Side-chain changes at a nanobody interface with a Rubrobacter DUF6883 protein

The nanobody examined here covers a surface of strands, flanking loops and part of a helix on a DUF6883 domain-containing protein from Rubrobacter. This surface combines a hydrophobic patch of tryptophan, isoleucine and leucine with both basic and acidic side chains. All structures and outcomes come from computational prediction, and binding has not been measured.

Target sequence, possibly a single domain of the protein: MGTGEPHPRSLPNYEAALLPEGKVRYPLRHPTKHHPFATLGFSEERGNWRELRAEIVEALPVHPATFRESTEWGRVYYVDIVIDGPAGKAAPARTGWIYLYGEDFRRLTTLYVKTTQWRRWEREGRI

Starting nanobody sequence: QVQLQESGGGLVQAGGSLRLSCAASGSTLRLYLMGWYRQAPGKEREQVAGIWDDGDTSYADSVKGRFTISRDNDTVYLQMNSLKPEDTAVYYCAAMEVDYDEPDGLSFYWGQGTQVTVSS

This is the structural model for those sequences.
């Protein structure tokens, strides 16, 4: 089932979002933060960061963005998403985005699995 | 934490060139974004140019084609050519670090500023 209309509060201009390879791979290389990604089936060993990027890109129109703050540099948003992994599991994750003043594109700054929420959702049968 | 040291500002005649440098210290990690902002008297601070850790660049419309940003590790350079009196401002080096040990952590750093004055 494909997505319909984007969420009314989705990340502004999400179609122009940039997800640099290094930012998507960073949590996969992290000595401890890689574990929940590995549980989902994403890892440096499997070399499948492009699939992770695709999951994030496909999720942006589905979920609302939360404005976090204005900085001297630009505006910061978070988009909390659900990532479906190749291991057949799904997990909640946070993605962070920055919009520099004077620019129209959005760039990924933060990516991590919300492990406390994931464990709670599993206990409650929600995921 | 991260400290930024600018150099290369000064007085130049219109049509001339300057090269600004900014060295970052106090971090062993490559900074995610480095760049330059400027503030002229009576105006708001504005982005001039930025360069990301993957080499992608951005420029304000007013400087495109005249300014070039480049980066060597944690040193950033701004080559400013065809300078105009309107480019007169204090230029600030800026850097952003993503703190992956704090889930939502972004850290922003500014240099002290260096004066660029373009005489007509």

Residues are numbered sequentially along each chain, without an antibody numbering scheme. Every change is made in the binder, and each variant is built on and compared with the reference, the best design up to that point.

1. The first variant combines p.Tyr32Val, p.Trp52Asp and p.Tyr100Trp. In the starting binder, Tyr32 of CDR1 lies against target Lys23, Arg107 and Thr109 and hydrogen-bonds to the Leu108 backbone. Trp52 of CDR2 covers target Leu100 and Arg107, while Tyr100 of CDR3 meets target Tyr26. Predicted affinity goes down. The variant cannot be placed reliably on the target, so the loss of aromatic packing at positions 32 and 52 is only a plausible cause.

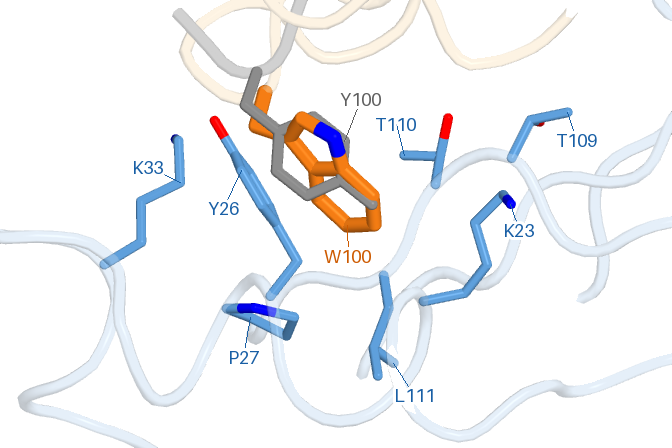
The p.Tyr100Trp site, with the old side chain in gray, the new one in orange, and target residues including Lys23, Tyr26 and Lys33 in blue. Dashes in these pictures mark polar contacts in a single prediction; the discussion ignores those that don't recur across predictions.

2. The changes p.Asp54Ala, p.Ser58Thr and p.Pro103Phe span CDR2 and CDR3. Binder Asp54 grazes target Pro20 and Arg107, Ser58 hydrogen-bonds to target Glu103, and Pro103 rests on target Tyr112. Given these changes, binding is predicted to drop. No dependable arrangement of the complex emerges, and the responsible change cannot be identified.

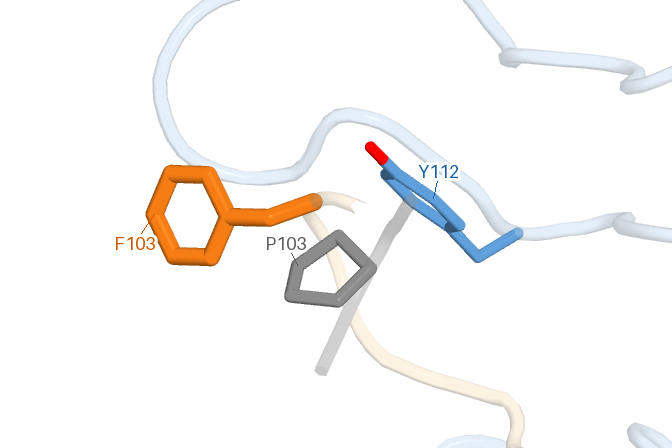
The p.Pro103Phe site beside target Tyr112.

3. This variant carries p.Asp56Thr, p.Tyr100Ser and p.Pro103Val. Asp56 of CDR2 forms a salt bridge with target Arg107, while binder Tyr100 and Pro103 contact target Tyr26 and Tyr112, respectively. Following the changes, the modelled complex is about equally stable, and the starting design remains the reference. Thr56 only brushes target Arg107, but Ser100 and Val103 keep their packing partners, and Ser100 adds a backbone hydrogen bond with target Lys33. Gains and losses may cancel.

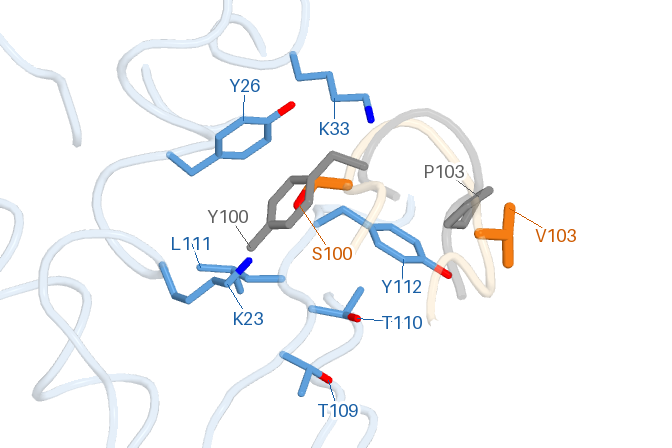
The p.Tyr100Ser and p.Pro103Val sites with target Tyr26, Lys33 and Tyr112.

4. Here p.Tyr32His and p.Leu33Thr in CDR1 accompany p.Tyr100Leu. Binder Tyr32 sits among target Lys23, Arg107 and Thr109, Leu33 touches target Trp73 and Leu100, and Tyr100 adjoins target Tyr26. Computed affinity is sharply down, and no trustworthy pose results. Smaller, more polar CDR1 side chains may cover this surface poorly, although their effect is not isolated.

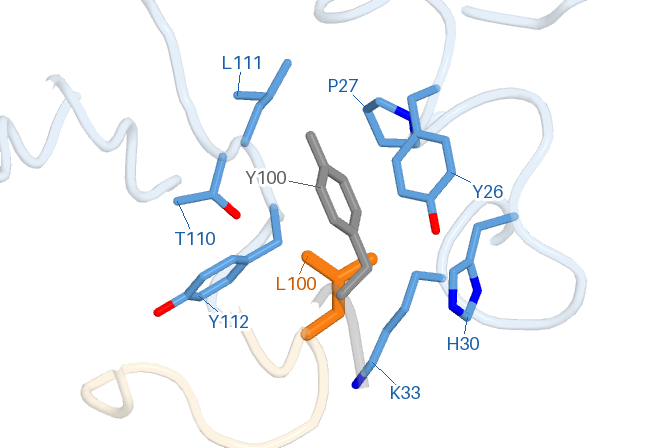
The p.Tyr100Leu site near target Tyr26, His30 and Lys33.

5. The next changes are p.Ser58Thr, p.Tyr100Glu and p.Glu102Leu. Binder Ser58 hydrogen-bonds to target Glu103, Tyr100 leans on target Tyr26, and Glu102 of CDR3 has no persistent partner. With these changes, predicted binding rises, and the variant becomes the reference. Thr58 keeps the hydrogen bond and also packs against target Glu103. Glu100 lies against target Lys23 and Tyr26, forming a salt bridge with the former and a backbone hydrogen bond with target Lys33, while Leu102 remains unengaged. The new charge pair is an attractive explanation, but the credit belongs to the set.

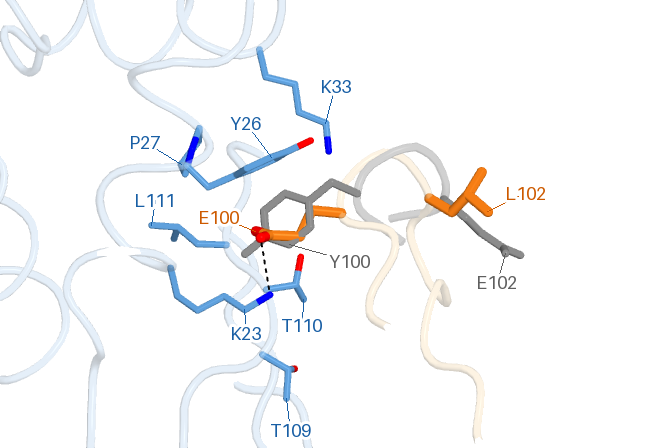
The p.Tyr100Glu and p.Glu102Leu sites with target Lys23, Tyr26 and Lys33.

6. This variant introduces p.Asp56Ser, p.Met96Gly and p.Glu100Tyr. Binder Asp56 and Glu100 pair with target Arg107 and Lys23, respectively, and Met96 of CDR3 contacts target Trp73 and Ile98. The resulting complex is predicted to be much less stable, and its geometry is uncertain. Removing the acidic groups may weaken electrostatic attraction, while glycine could leave a cavity and loosen the loop.

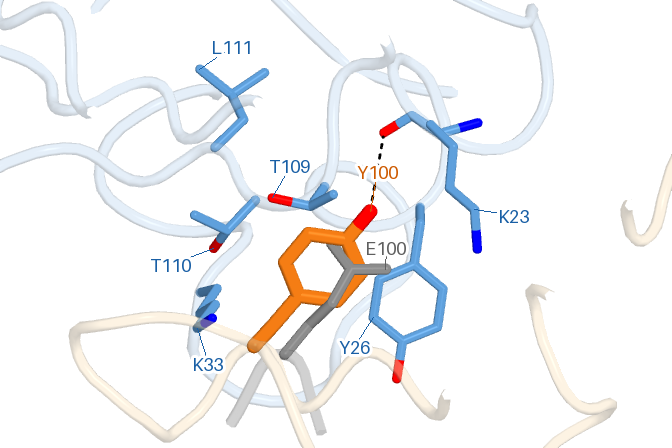
The p.Glu100Tyr site with target Lys23, Tyr26 and Thr109.

7. The single change p.Leu33Arg replaces the CDR1 leucine that lies against target Trp73 and Leu100. Predicted affinity goes up, and the arginine is carried forward. Binder Arg33 preserves that packing and adds a salt bridge with target Glu103. Its long aliphatic stem apparently substitutes for leucine while delivering a positive charge to the acidic edge of the hydrophobic patch.

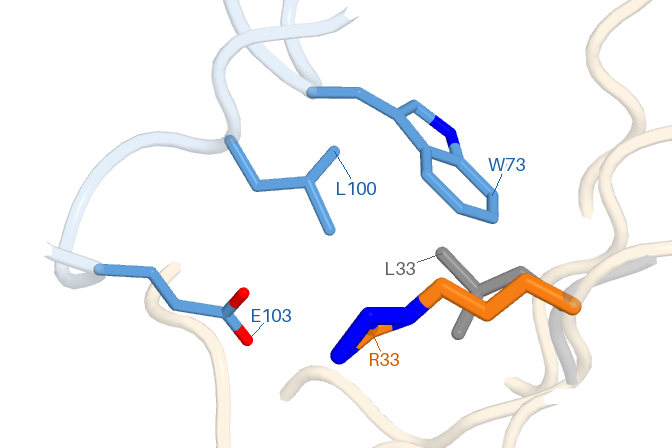
The p.Leu33Arg site with target Trp73, Leu100 and Glu103.

8. In CDR2, p.Asp54Arg replaces an aspartate that, in the current reference, forms a salt bridge with target Arg107. Given this change, binding is expected to drop steeply. The new contacts cannot be assigned with confidence, but charge reversal probably turns attraction to the target arginine into repulsion.

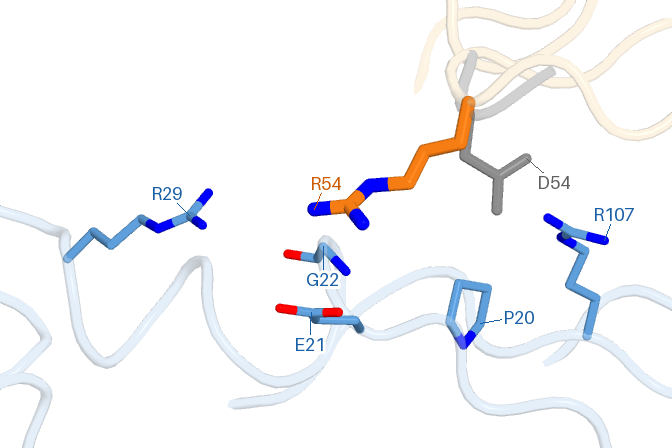
The p.Asp54Arg variant laid onto the earlier design's pose, near target Pro20, Arg29 and Arg107.

9. This variant joins p.Asp56Ser to the CDR3 changes p.Ala94Asp and p.Leu106Phe. Binder Asp56 pairs with target Arg107, Ala94 touches target Trp73, and Leu106 meets target Val76 and Thr109. Following these changes, the computed complex is far less stable and has no well-defined pose. A carboxylate beside the target tryptophan may be costly to bury, possibly compounding the loss of the salt bridge.

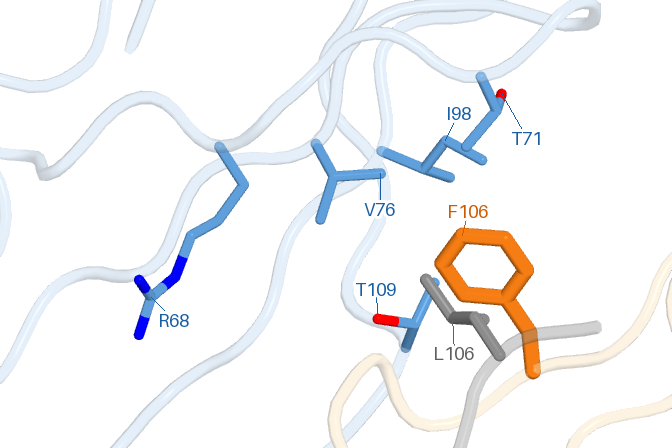
The p.Leu106Phe site with target Val76, Ile98 and Thr109.

10. The changes p.Ala94Ser, p.Met96Ile and p.Phe108Met all fall in CDR3. Each original residue touches target Trp73; Met96 also reaches target Ile98, and Phe108 reaches target Thr71 and Ile98. Modelled binding rises with this combination, which becomes the reference. Ser94 has no lasting contact, Ile96 settles against target Leu100, Met108 stays on target Trp73, and the unchanged binder Leu106 now meets target Ile98. The hydrophobic surfaces may fit together better, although the contacts alone do not explain the gain.

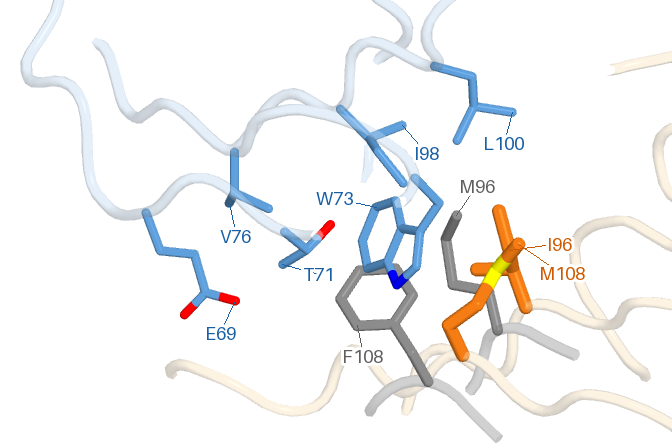
The p.Phe108Met and p.Met96Ile sites with target Trp73, Ile98 and Leu100.

11. Next come p.Arg33Ile, p.Asp54Lys and p.Glu100His. The original residues form salt bridges with target Glu103, Arg107 and Lys23, respectively. Predicted affinity is down by a wide margin, and the binder has no reliable placement. Lost charge complementarity is the likely cause, consistent with the earlier result for a positive residue at binder position 54.

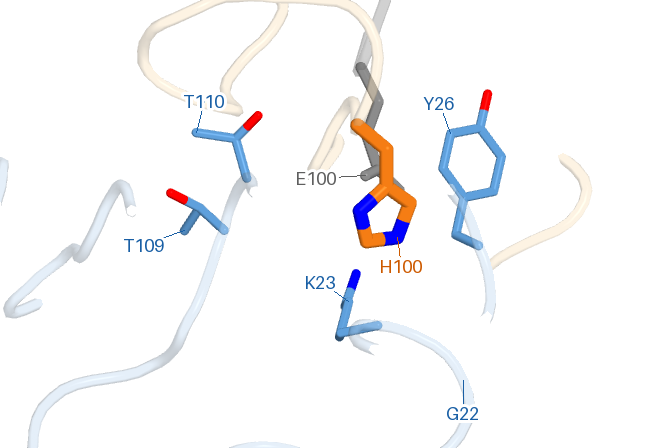
The p.Glu100His site near target Lys23 and Tyr26.

12. This variant comprises p.Tyr32Leu, p.Asp101Phe and p.Leu106Phe. Binder Tyr32 contacts target Lys23, Arg107, Thr109 and the Leu108 backbone. Asp101 of CDR3 hydrogen-bonds to target Tyr26 and pairs with target Lys33, while Leu106 rests on target Ile98. After the changes, the complex is predicted to be less stable. Leu32 only skims target Lys23 and Thr109, Phe101 scarcely reaches target His30 and Lys33, and Phe106 covers target Val76 and Ile98. Target Lys23 exchanges binder Glu100 for Asp53 as its partner, and binder Trp52 gains contact with target Ile98. The added packing seems insufficient to offset the losses at positions 32 and 101.

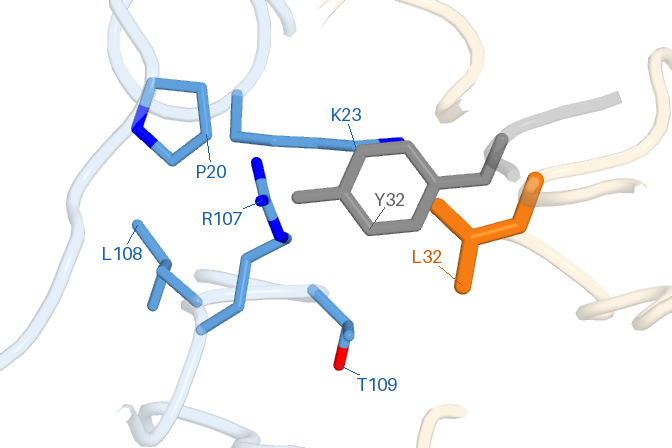
The p.Tyr32Leu site with target Lys23, Arg107, Leu108 and Thr109.

13. Here the changes are p.Tyr32Phe, p.Asp54Gly and p.Leu106Met. In the reference, Tyr32 hydrogen-bonds to the backbone of target Leu108, Asp54 pairs with target Arg107, and Leu106 touches target Ile98. Given this set, computed binding drops markedly. Phe32 still lies against target Lys23 and Arg107 but loses the hydrogen bond and the contact with target Thr109, and Gly54 is disengaged. Met106 spans target Val76 and Ile98, and binder Gln47 gains a hydrogen bond to target Glu103. The missing hydroxyl, the missing carboxylate or both probably account for the decline.

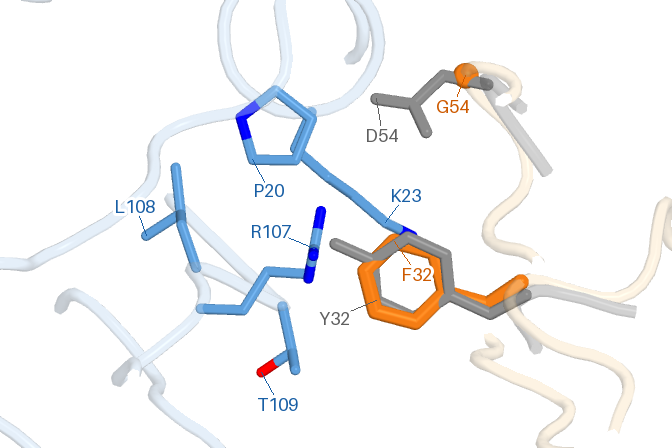
The p.Tyr32Phe and p.Asp54Gly sites with target Lys23, Arg107 and Leu108.

14. The changes p.Asp56Tyr, p.Asp101Trp and p.Met108Val are made together. Binder Asp56 pairs with target Arg107, Asp101 engages target Tyr26 and Lys33, and Met108 contacts target Trp73. Expected affinity is strongly down. Tyr56 now rests on target Phe105 and Trp101 on target His30 and Pro31. Val108 retains contact with target Trp73, and binder Tyr32 gains a hydrogen bond to target Arg107. Aromatic packing appears to be a poor substitute for the salt bridges, though the shorter valine may also contribute.

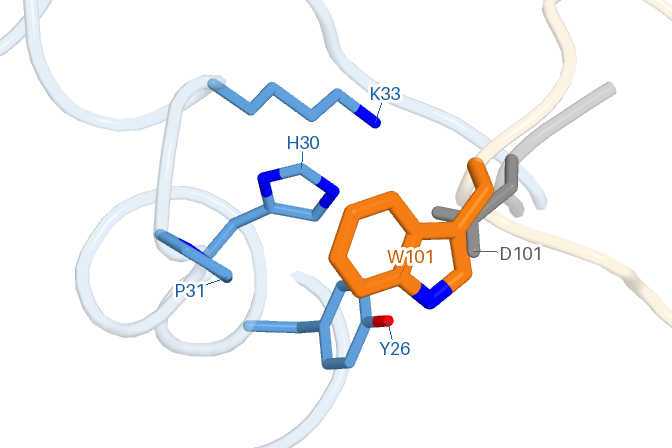
The p.Asp101Trp site with target Tyr26, His30, Pro31 and Lys33.

15. On its own, p.Leu106Glu replaces the CDR3 leucine lying against target Ile98. Binding is predicted to drop. Glu106 forms a salt bridge with target Arg68 and both touches and hydrogen-bonds to target Thr109, while binder Asp104 gains packing against target Arg68. However, the leucine's hydrophobic contact disappears, as does the bridge between binder Asp54 and target Arg107. The new polar contacts may not repay these losses and the cost of desolvating a carboxylate.

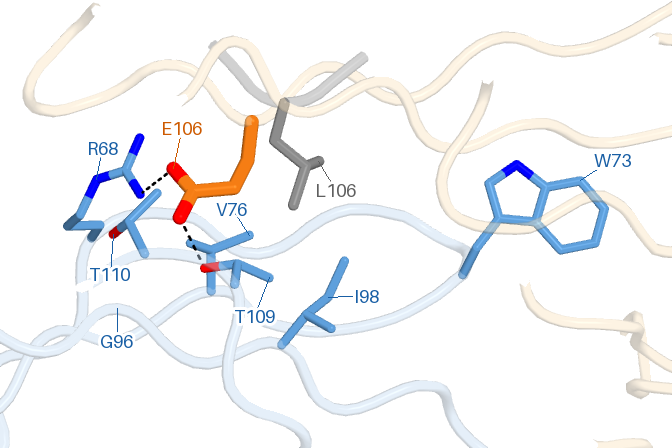
The p.Leu106Glu site with target Arg68, Ile98 and Thr109.

16. This variant combines p.Leu31Pro, p.Arg33Trp and p.Met108Phe. Leu31 of CDR1 has no consistent partner, Arg33 touches target Leu100 and pairs with target Glu103, and Met108 meets target Trp73. Following the changes, the modelled complex is less stable. Pro31 remains unengaged, Trp33 covers target Trp73 and Leu100 without the salt bridge, and Phe108 contacts target Thr71, Trp73 and Ile98. Binder Ser94 gains a hydrogen bond to target Trp73, while Leu106 loses target Ile98. The missing charge pair may matter, as may competition between binder Phe108 and Leu106 for the same surface.

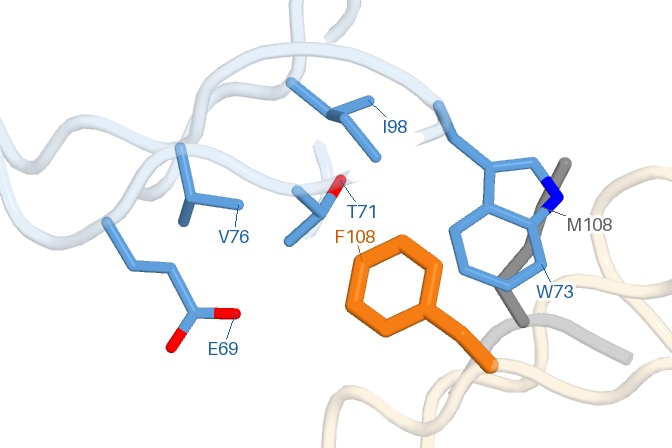
The p.Met108Phe site with target Thr71, Trp73 and Ile98.

The best design overall is variant 10, which carries p.Leu33Arg, p.Ser58Thr, p.Ala94Ser, p.Met96Ile, p.Tyr100Glu, p.Glu102Leu and p.Phe108Met. It is predicted to bind far better than the starting nanobody, with moderate confidence in the modelled interface.

Its sequence is: QVQLQESGGGLVQAGGSLRLSCAASGSTLRLYRMGWYRQAPGKEREQVAGIWDDGDTTYADSVKGRFTISRDNDTVYLQMNSLKPEDTAVYYCSAIEVDEDLPDGLSMYWGQGTQVTVSS

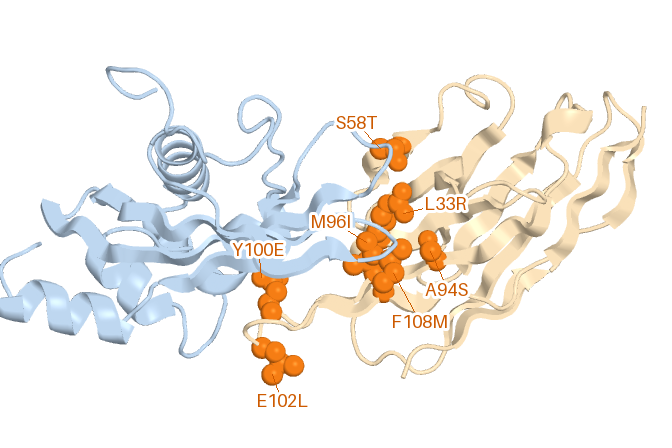
The whole final complex, with the target in pale blue, the binder in pale orange and the side chains that differ from the start as orange spheres.

Against this target, the predictions favor a binder that matches the charges around the hydrophobic patch. Binder Asp54 and Asp56 face target Arg107, while binder Glu100, Asp101 and Asp104 pair with target Lys23, Lys33 and Arg68, respectively. Target Glu103 is met by binder Arg33, supported by Thr58. Single changes establish the predicted preference for arginine over leucine at 33 and for aspartate over arginine at 54. The other assignments rest on combined changes or on contacts alone, and one variant loses Asp56 without an evident net penalty.

For packing, the predictions favor keeping binder Tyr32, whose ring comes with a hydrogen bond to the target backbone, and Trp52. Binder Ile96, Leu106 and Met108 supply nonaromatic hydrophobic cover for target Leu100, Ile98 and Trp73, alongside framework Trp110. The features to avoid are positive charge at binder position 54, a carboxylate at 106 and possibly 94, and combinations that replace Tyr32 or trade salt bridges for aromatic bulk.